Designing a nanobody against a bacterial DUF1801 protein

The target is a bacterial DUF1801 domain-containing protein, possibly just one domain of it. The site combines a helical patch bearing a tryptophan with neighbouring strands and loops.

Target sequence: MPMWSSAMVDSVEEFLDDYAPEVRALALGLRALVRKVVPDAAEKLHRPWRTIAYGRTRKFCAIAPHQAWVNLQFHNGATLEDPTGLLEGTGKSMRHVKVTTLADLEDERVATLLRQAAEGAA

Starting nanobody: EVQLQASGGGLVQPGGSLRLSCAASGIIFSRYYMSWYRQAPGKQREVVATILTDGRTGYQDSVEGRFTISRDMAKNTVYLQMNSLKPEDTAVYFCNALGPDDYEDQYWGQGTQVTVSS

Backbone model:
């Protein structure tokens, strides 16, 4: 019985099953981008908040799917350099990038924000 | 002024049920994530259930299948139905409202004690 639910181990894909296909594709695309840019990040599904969180010494970002888009949240987003104003949000620390299309995932500014956030969490 | 009034706690035997209520005023309820946290003696406060602005729910693994969060928009009230209660569910329970885009847009209710003891 050591097939310890390998199908159940990818709980992120199962979690995304109740979102529209386009939202699921955006979330999985962001997941792939985070893994590419920060390959040592630990991934954790926070089921109460319906987020996929990433951390090193501390959390630095999370993928938060919504009904028709996905937010890439940055816990300390206010500290990130964002000269073109890609980040949204009005809180003291949290910011997010709103992702509505697959083309948004190819924007190098997203990868740059991820690198900055991960460096701050090392 | 935002107020969250939590109630419904009490003493119950293992396997029993309780229903917590949290009445909210001063906010547009549907614009906030509403959640229940709990804090056992000597432990950190932890989120157990959330209902998001779009009505989707999420649960901590240890309570999934036993607890149900719901809301009544007309009464501006959030509920936590707790079934199959265990001694490890003993804690002070708090309701919380959180702005989805701003961790600083957050409000807490007073706690209500839940004790599960034979």

Nothing here has been assayed: structures and effects on binding are all model predictions. Numbering is sequential along each chain, not by an antibody scheme.

Initially, binder Tyr33, Tyr37, Val47, Thr50 and Leu98 surround target Trp49. The binder's CDR2 loop lies along target Arg50, while CDR3 reaches target Gly91, Lys92 and Met94. Every swap is in the binder, and each mutant is compared with the parent sequence, the best design so far.

Q: What do G58M in CDR2 and D102Q in CDR3 do together?

A: They are predicted to be very damaging. Gly58 grazes target Arg47, Pro48 and Arg50, and Asp102 rests on target Gly91, but the mutant cannot be placed reliably. Methionine may need more room than glycine leaves, though either swap could be responsible.

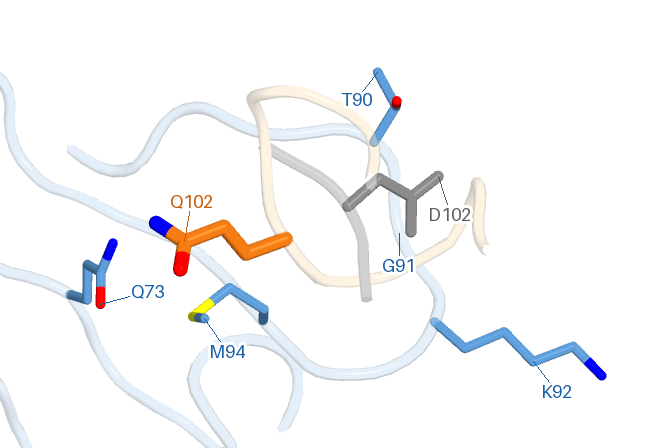
D102Q is overlaid on the parent pose, with the old side chain gray, the new one orange, and target residues including Thr90, Gly91 and Lys92 blue. In every panel, a dashed line is a polar contact in that particular model; only those that persist from model to model count as bonds in the text.

Q: How does D101I in CDR3 fare?

A: It underperforms badly in silico. Asp101 only brushes target Thr90, Gly91 and His96, yet isoleucine leaves no dependable binding geometry. Such light contacts do not explain the loss.

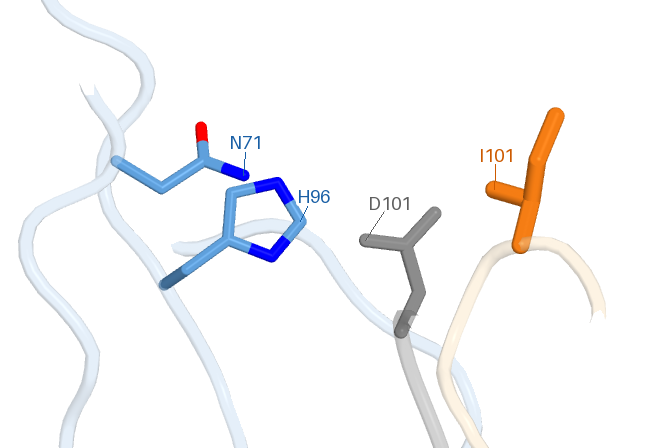
D101I is overlaid on the parent pose beside target Asn71 and His96.

Q: What about Y103F and E104D, further along CDR3?

A: The pair is predicted to improve binding and is carried forward. Tyr103 contacts target His75 and Met94, whereas Phe103 keeps only Met94, a suitable partner for a nonpolar ring. Asp104, like the longer glutamate, holds a negative charge against target Lys92. Neither swap can be credited alone.

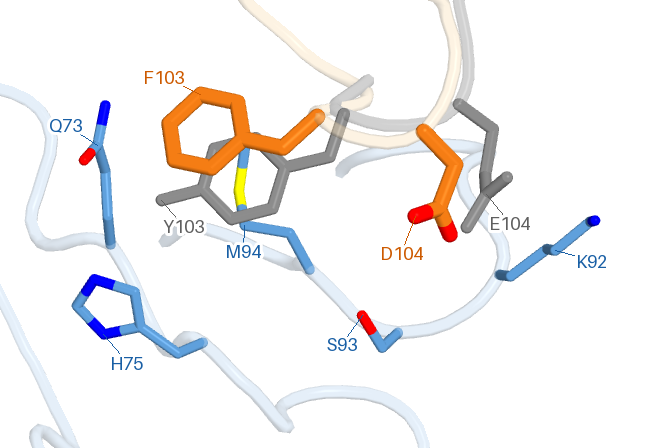
Y103F and E104D appear with target His75, Lys92 and Met94.

Q: What happens with G58R in CDR2?

A: The predicted effect is strongly negative. Glycine's close approach to target Arg47, Pro48 and Arg50 gives way to an uncertain complex. Charge repulsion may contribute, but crowding would also fit the earlier methionine mutant.

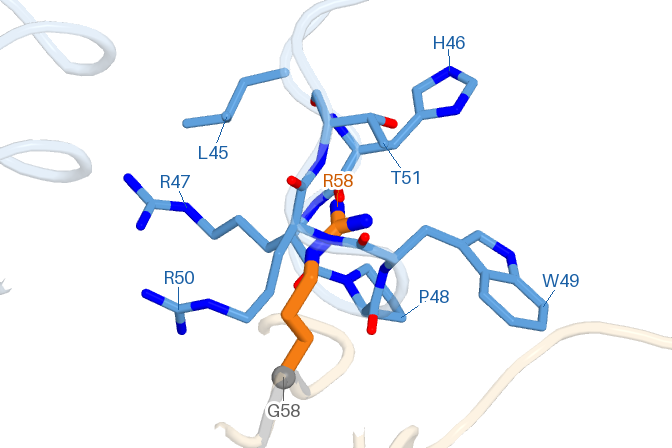
G58R is overlaid on the parent pose near target Arg47, Pro48 and Arg50.

Q: How do D102T and F103V affect the design?

A: They are predicted to destabilize the complex severely. In the parent, these CDR3 residues meet target Gly91 and Met94; the mutant has no trustworthy placement. Valine may fall short of the methionine, or adjacent beta-branched residues may distort the loop.

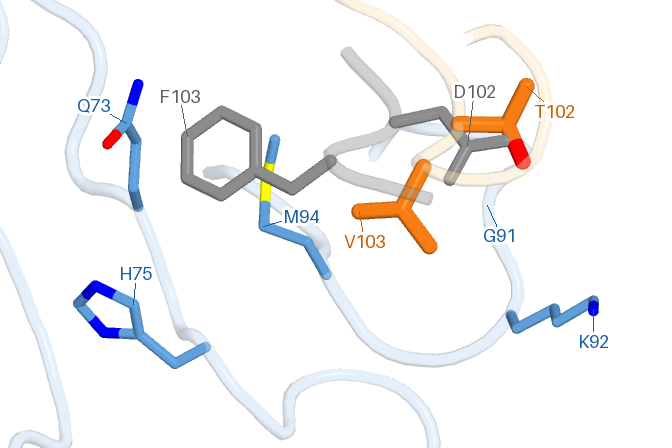
D102T and F103V are overlaid on the parent pose near target Gly91, Lys92 and Met94.

Q: What follows from R56M in CDR2 with G99N in CDR3?

A: This mutant outperforms in silico and becomes the parent sequence. Arg56 lies against target Tyr19 and Arg50, bringing positive charges together. Met56 keeps those contacts without the charge, plausibly relieving repulsion. Position 99 makes no lasting contact before or after, but could still contribute through loop shape.

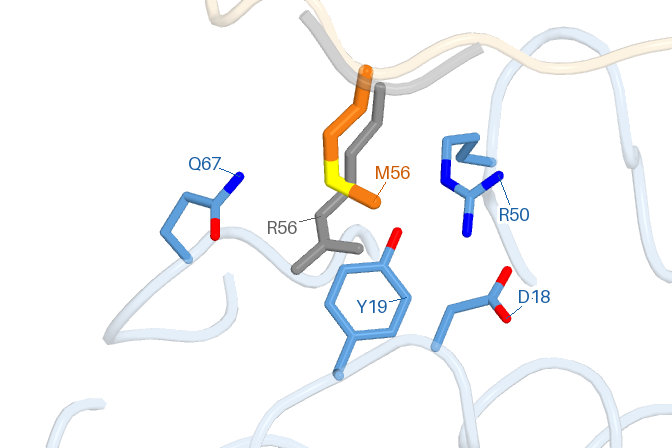
R56M appears with target Asp18, Tyr19, Arg50 and Gln67.

Q: What does D101I do on this parent, paired with Q106R in CDR3?

A: The pair is predicted to be tolerated, with no clear gain, and is not kept. Asp101 skims target Thr90, Gly91 and His96; Ile101 skims Gly91, Met94 and His96. Neither residue at 106 engages the target steadily. The cost of isoleucine apparently depends on the surrounding sequence.

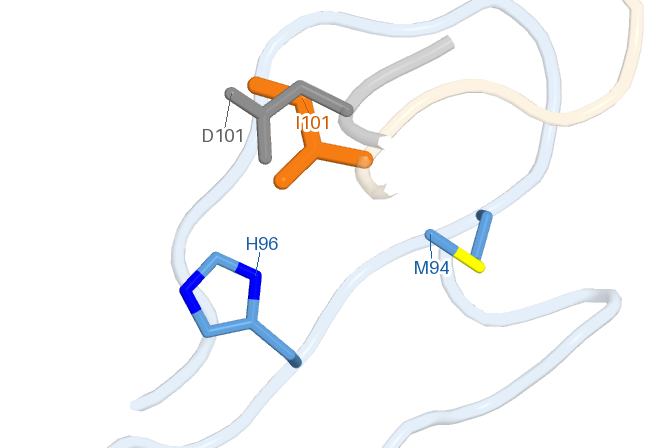
D101I appears beside target Met94 and His96.

Q: And D102N by itself?

A: It is predicted to be advantageous and joins the parent sequence. Asp102 contacts target Gly91, while Asn102 also reaches Thr90. Binder Asp101 gains a backbone-to-backbone hydrogen bond with target Thr90. In CDR2, Asp54 gains a backbone hydrogen bond to target Gln67, which binder Met56 now touches too. A neutral amide of nearly the same size may let the loop settle closer.

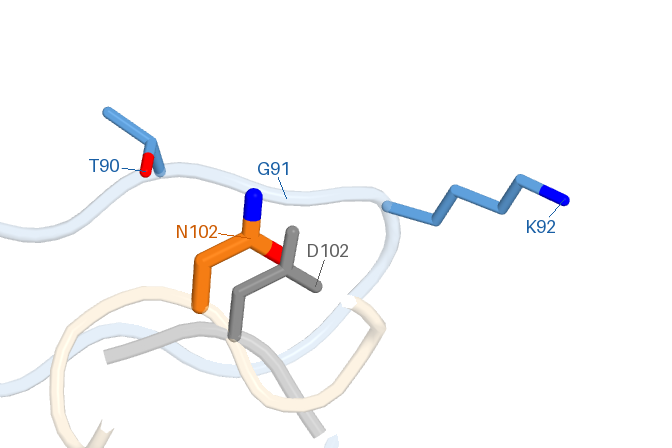
D102N appears with target Thr90, Gly91 and Lys92.

Q: What comes of N102Y with F103Y?

A: The combination is predicted to impair binding greatly. Position 102 still meets target Thr90 and Gly91, and 103 still meets Met94, but the backbone hydrogen bonds from binder Asp101 to target Thr90 and binder Asp54 to target Gln67 disappear. Added bulk may shift the loops out of alignment.

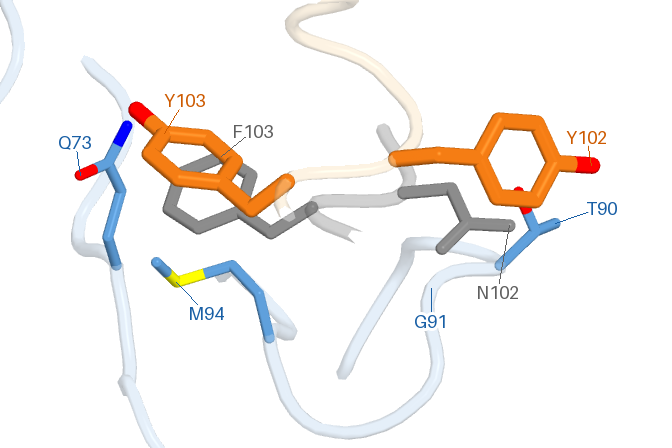
N102Y and F103Y appear with target Thr90, Gly91 and Met94.

Q: How do M56Y in CDR2 and L98Y in CDR3 fare?

A: They underperform by a wide margin in silico. Met56 fits against target Tyr19, Arg50 and Gln67, and Leu98 against target Trp49. With tyrosines there, no convincing arrangement emerges, perhaps because one or both rings are too large.

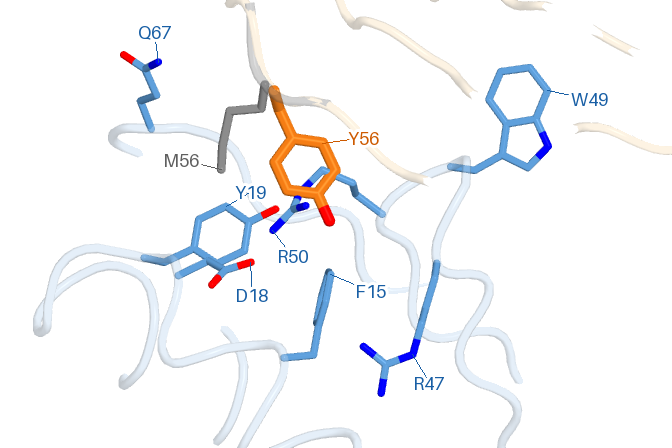
M56Y is overlaid on the parent pose near target Tyr19, Arg50 and Gln67.

Q: What about D54P and Y59W, both in CDR2?

A: The predicted effect is negative. Pro54 loses aspartate's backbone hydrogen bond and most of its contact with target Gln67, and binder Met56 loses that neighbour too. Trp59, like tyrosine, only grazes target Arg47 and Pro48. New packing elsewhere against target Pro48 and Trp49 does not compensate, suggesting that the Gln67 contacts are useful.

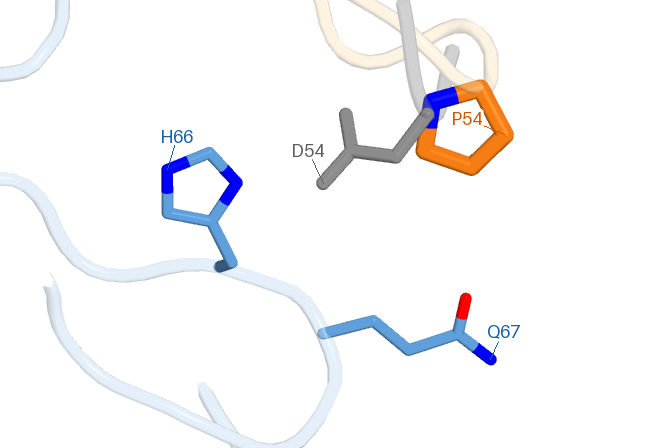
D54P appears beside target His66 and Gln67.

Q: What happens when Y59F accompanies N102Q?

A: The swaps are predicted to destabilize the complex. Position 59 still skims target Arg47 and Pro48, and Gln102 retains target Thr90 and Gly91. Glutamine's extra length may fit less well, but the contacts show no clear cause.

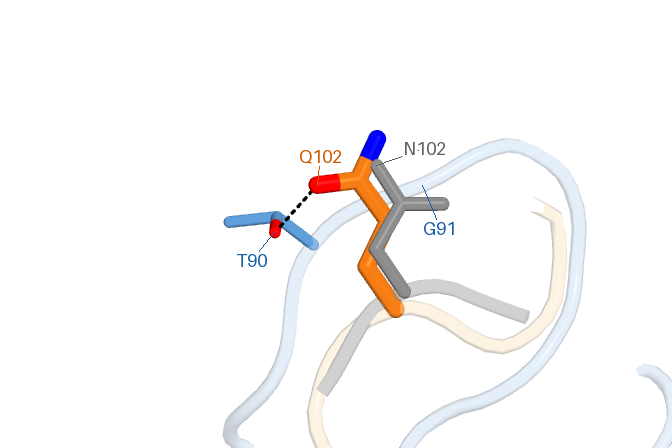
N102Q appears with target Thr90 and Gly91.

Q: How does the design respond to T50F and T57V in CDR2?

A: They are predicted to be highly damaging. Thr50 hydrogen-bonds to the backbone of target Pro48 and touches Trp49, while Thr57 makes a backbone hydrogen bond to target Arg50. The mutant's position is unresolved. Phenylalanine lacks the hydroxyl and probably crowds the tryptophan, though valine may also contribute.

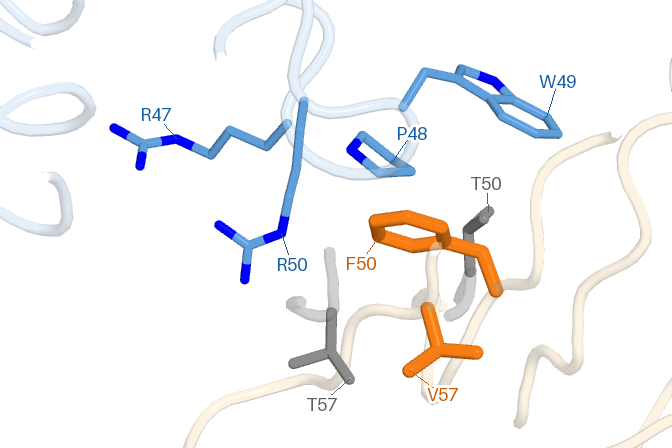
T50F and T57V appear with target Pro48, Trp49 and Arg50.

Q: What do L52M in CDR2 and L98S in CDR3 do?

A: They are predicted to impair binding sharply. Met52 keeps leucine's contact with target Arg50 and adds Trp49, but Ser98 hardly reaches that tryptophan, which Leu98 helps cover. Interactions with target Gln67, Thr90 and Lys92 are also lost. Reduced hydrophobic burial is one plausible cause.

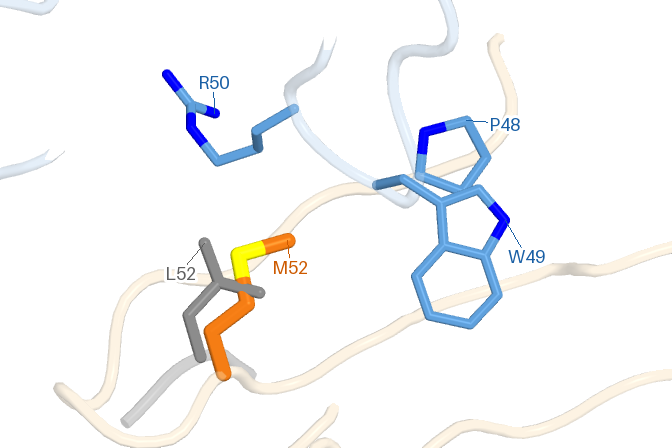
L52M appears with target Pro48, Trp49 and Arg50.

Q: And M56L combined with G58K?

A: The predicted effect is large and negative. The parent holds Met56 against target Tyr19, Arg50 and Gln67, whereas the mutant finds no reliable fit. Leucine's role is unknown, but all three mutants replacing Gly58 behave alike, suggesting little room beside target Arg47, Pro48 and Arg50.

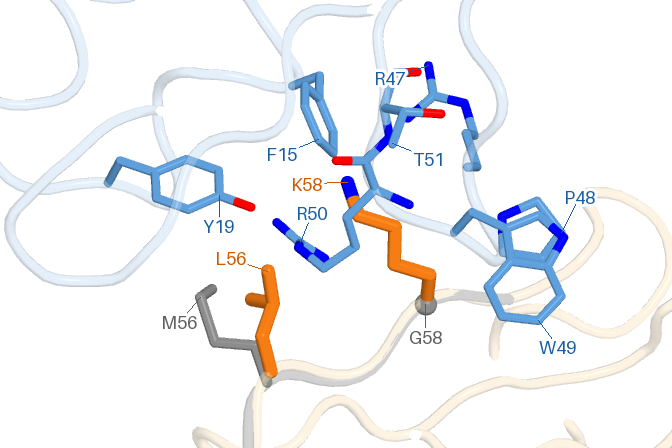
M56L and G58K are overlaid on the parent pose near target Tyr19, Arg47 and Arg50.

Q: What does Y33N in CDR1 change?

A: It performs about level with the parent in silico and is not adopted. Tyr33 rests against target Trp49, which Asn33 scarcely reaches, so this part of the tryptophan's cover seems dispensable.

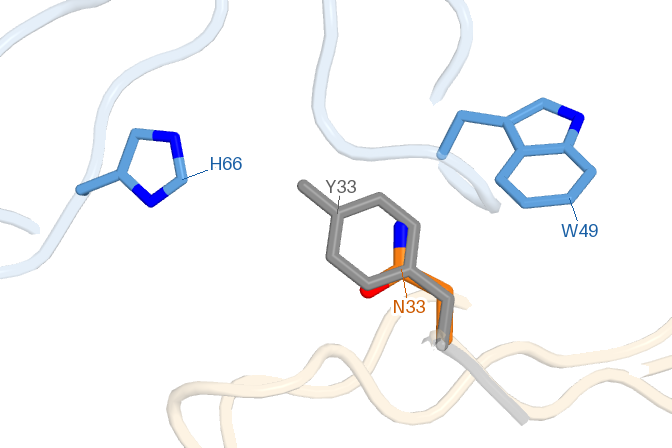
Y33N appears with target Trp49 and His66.

Q: How do S35I in CDR1 and L52V in CDR2 fare?

A: The mutant heavily underperforms in silico. Ile35 meets target Trp49 more fully than serine does, but the shorter Val52 loses leucine's contact with target Arg50. Binder Thr50 also stops packing against Trp49, and contacts with target Gln67 are lost. Either swap may unseat CDR2.

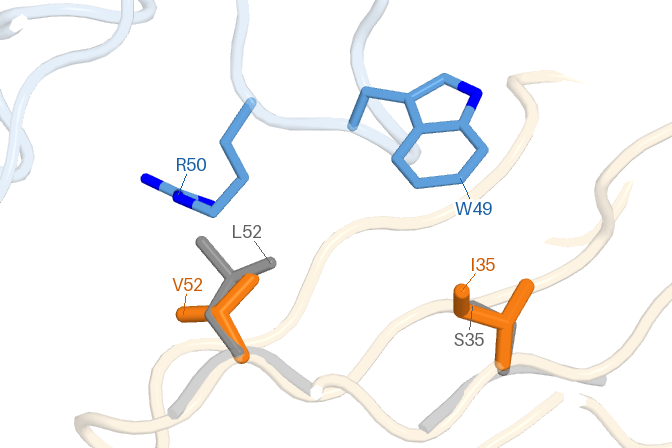
S35I and L52V appear with target Trp49 and Arg50.

Q: What results from Y59M with F103Y?

A: The predicted effect is roughly neutral, and the parent sequence stays. Position 59 still brushes target Arg47 and Pro48, and Tyr103 keeps target Met94, although binder Asp54 loses its hydrogen bond to target Gln67. This suggests that the bond is not essential, and that Tyr102 is the likelier problem in the earlier N102Y, F103Y mutant.

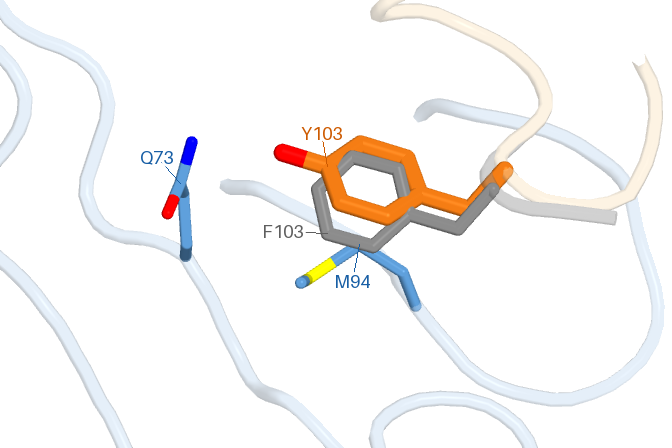
F103Y appears with target Gln73 and Met94.

The best design carries R56M, G99N, D102N, Y103F and E104D. It far outperforms the start in silico, and its interface is modelled with confidence.

Final nanobody: EVQLQASGGGLVQPGGSLRLSCAASGIIFSRYYMSWYRQAPGKQREVVATILTDGMTGYQDSVEGRFTISRDMAKNTVYLQMNSLKPEDTAVYFCNALNPDNFDDQYWGQGTQVTVSS

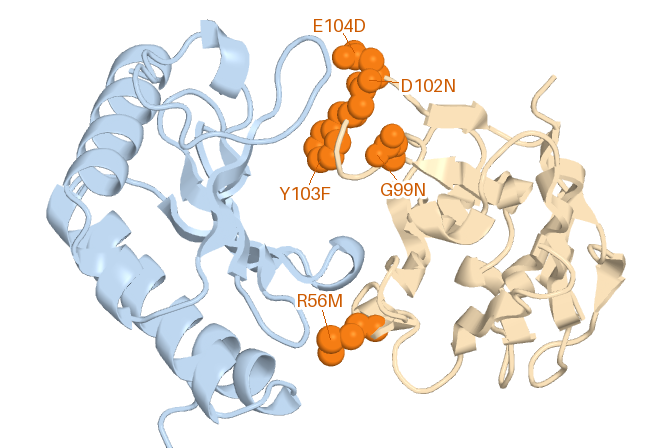
The final complex shows the target in pale blue and the binder in pale orange, with side chains that differ from the start as orange spheres.

The predictions favor a largely hydrophobic cradle for target Trp49, built from binder Tyr37, Val47, Thr50 and Leu98, with Tyr33 less important. Binder Thr50 also hydrogen-bonds to target Pro48, and binder Asp61 forms a salt bridge with target Arg47. Beside target Arg50, they favor uncharged side chains with enough reach, as in binder Leu52 and Met56, and glycine at 58.

Along the target loop from Thr90 to Met94, the favored binder has a compact neutral amide at 102, an aromatic ring at 103 and an acidic residue at 104, with backbone hydrogen bonding at 101. The predictions argue against long side chains at 58, bulk at 50 or 102, and shortening 52, 98 or 103, though most of these warnings rest on paired swaps.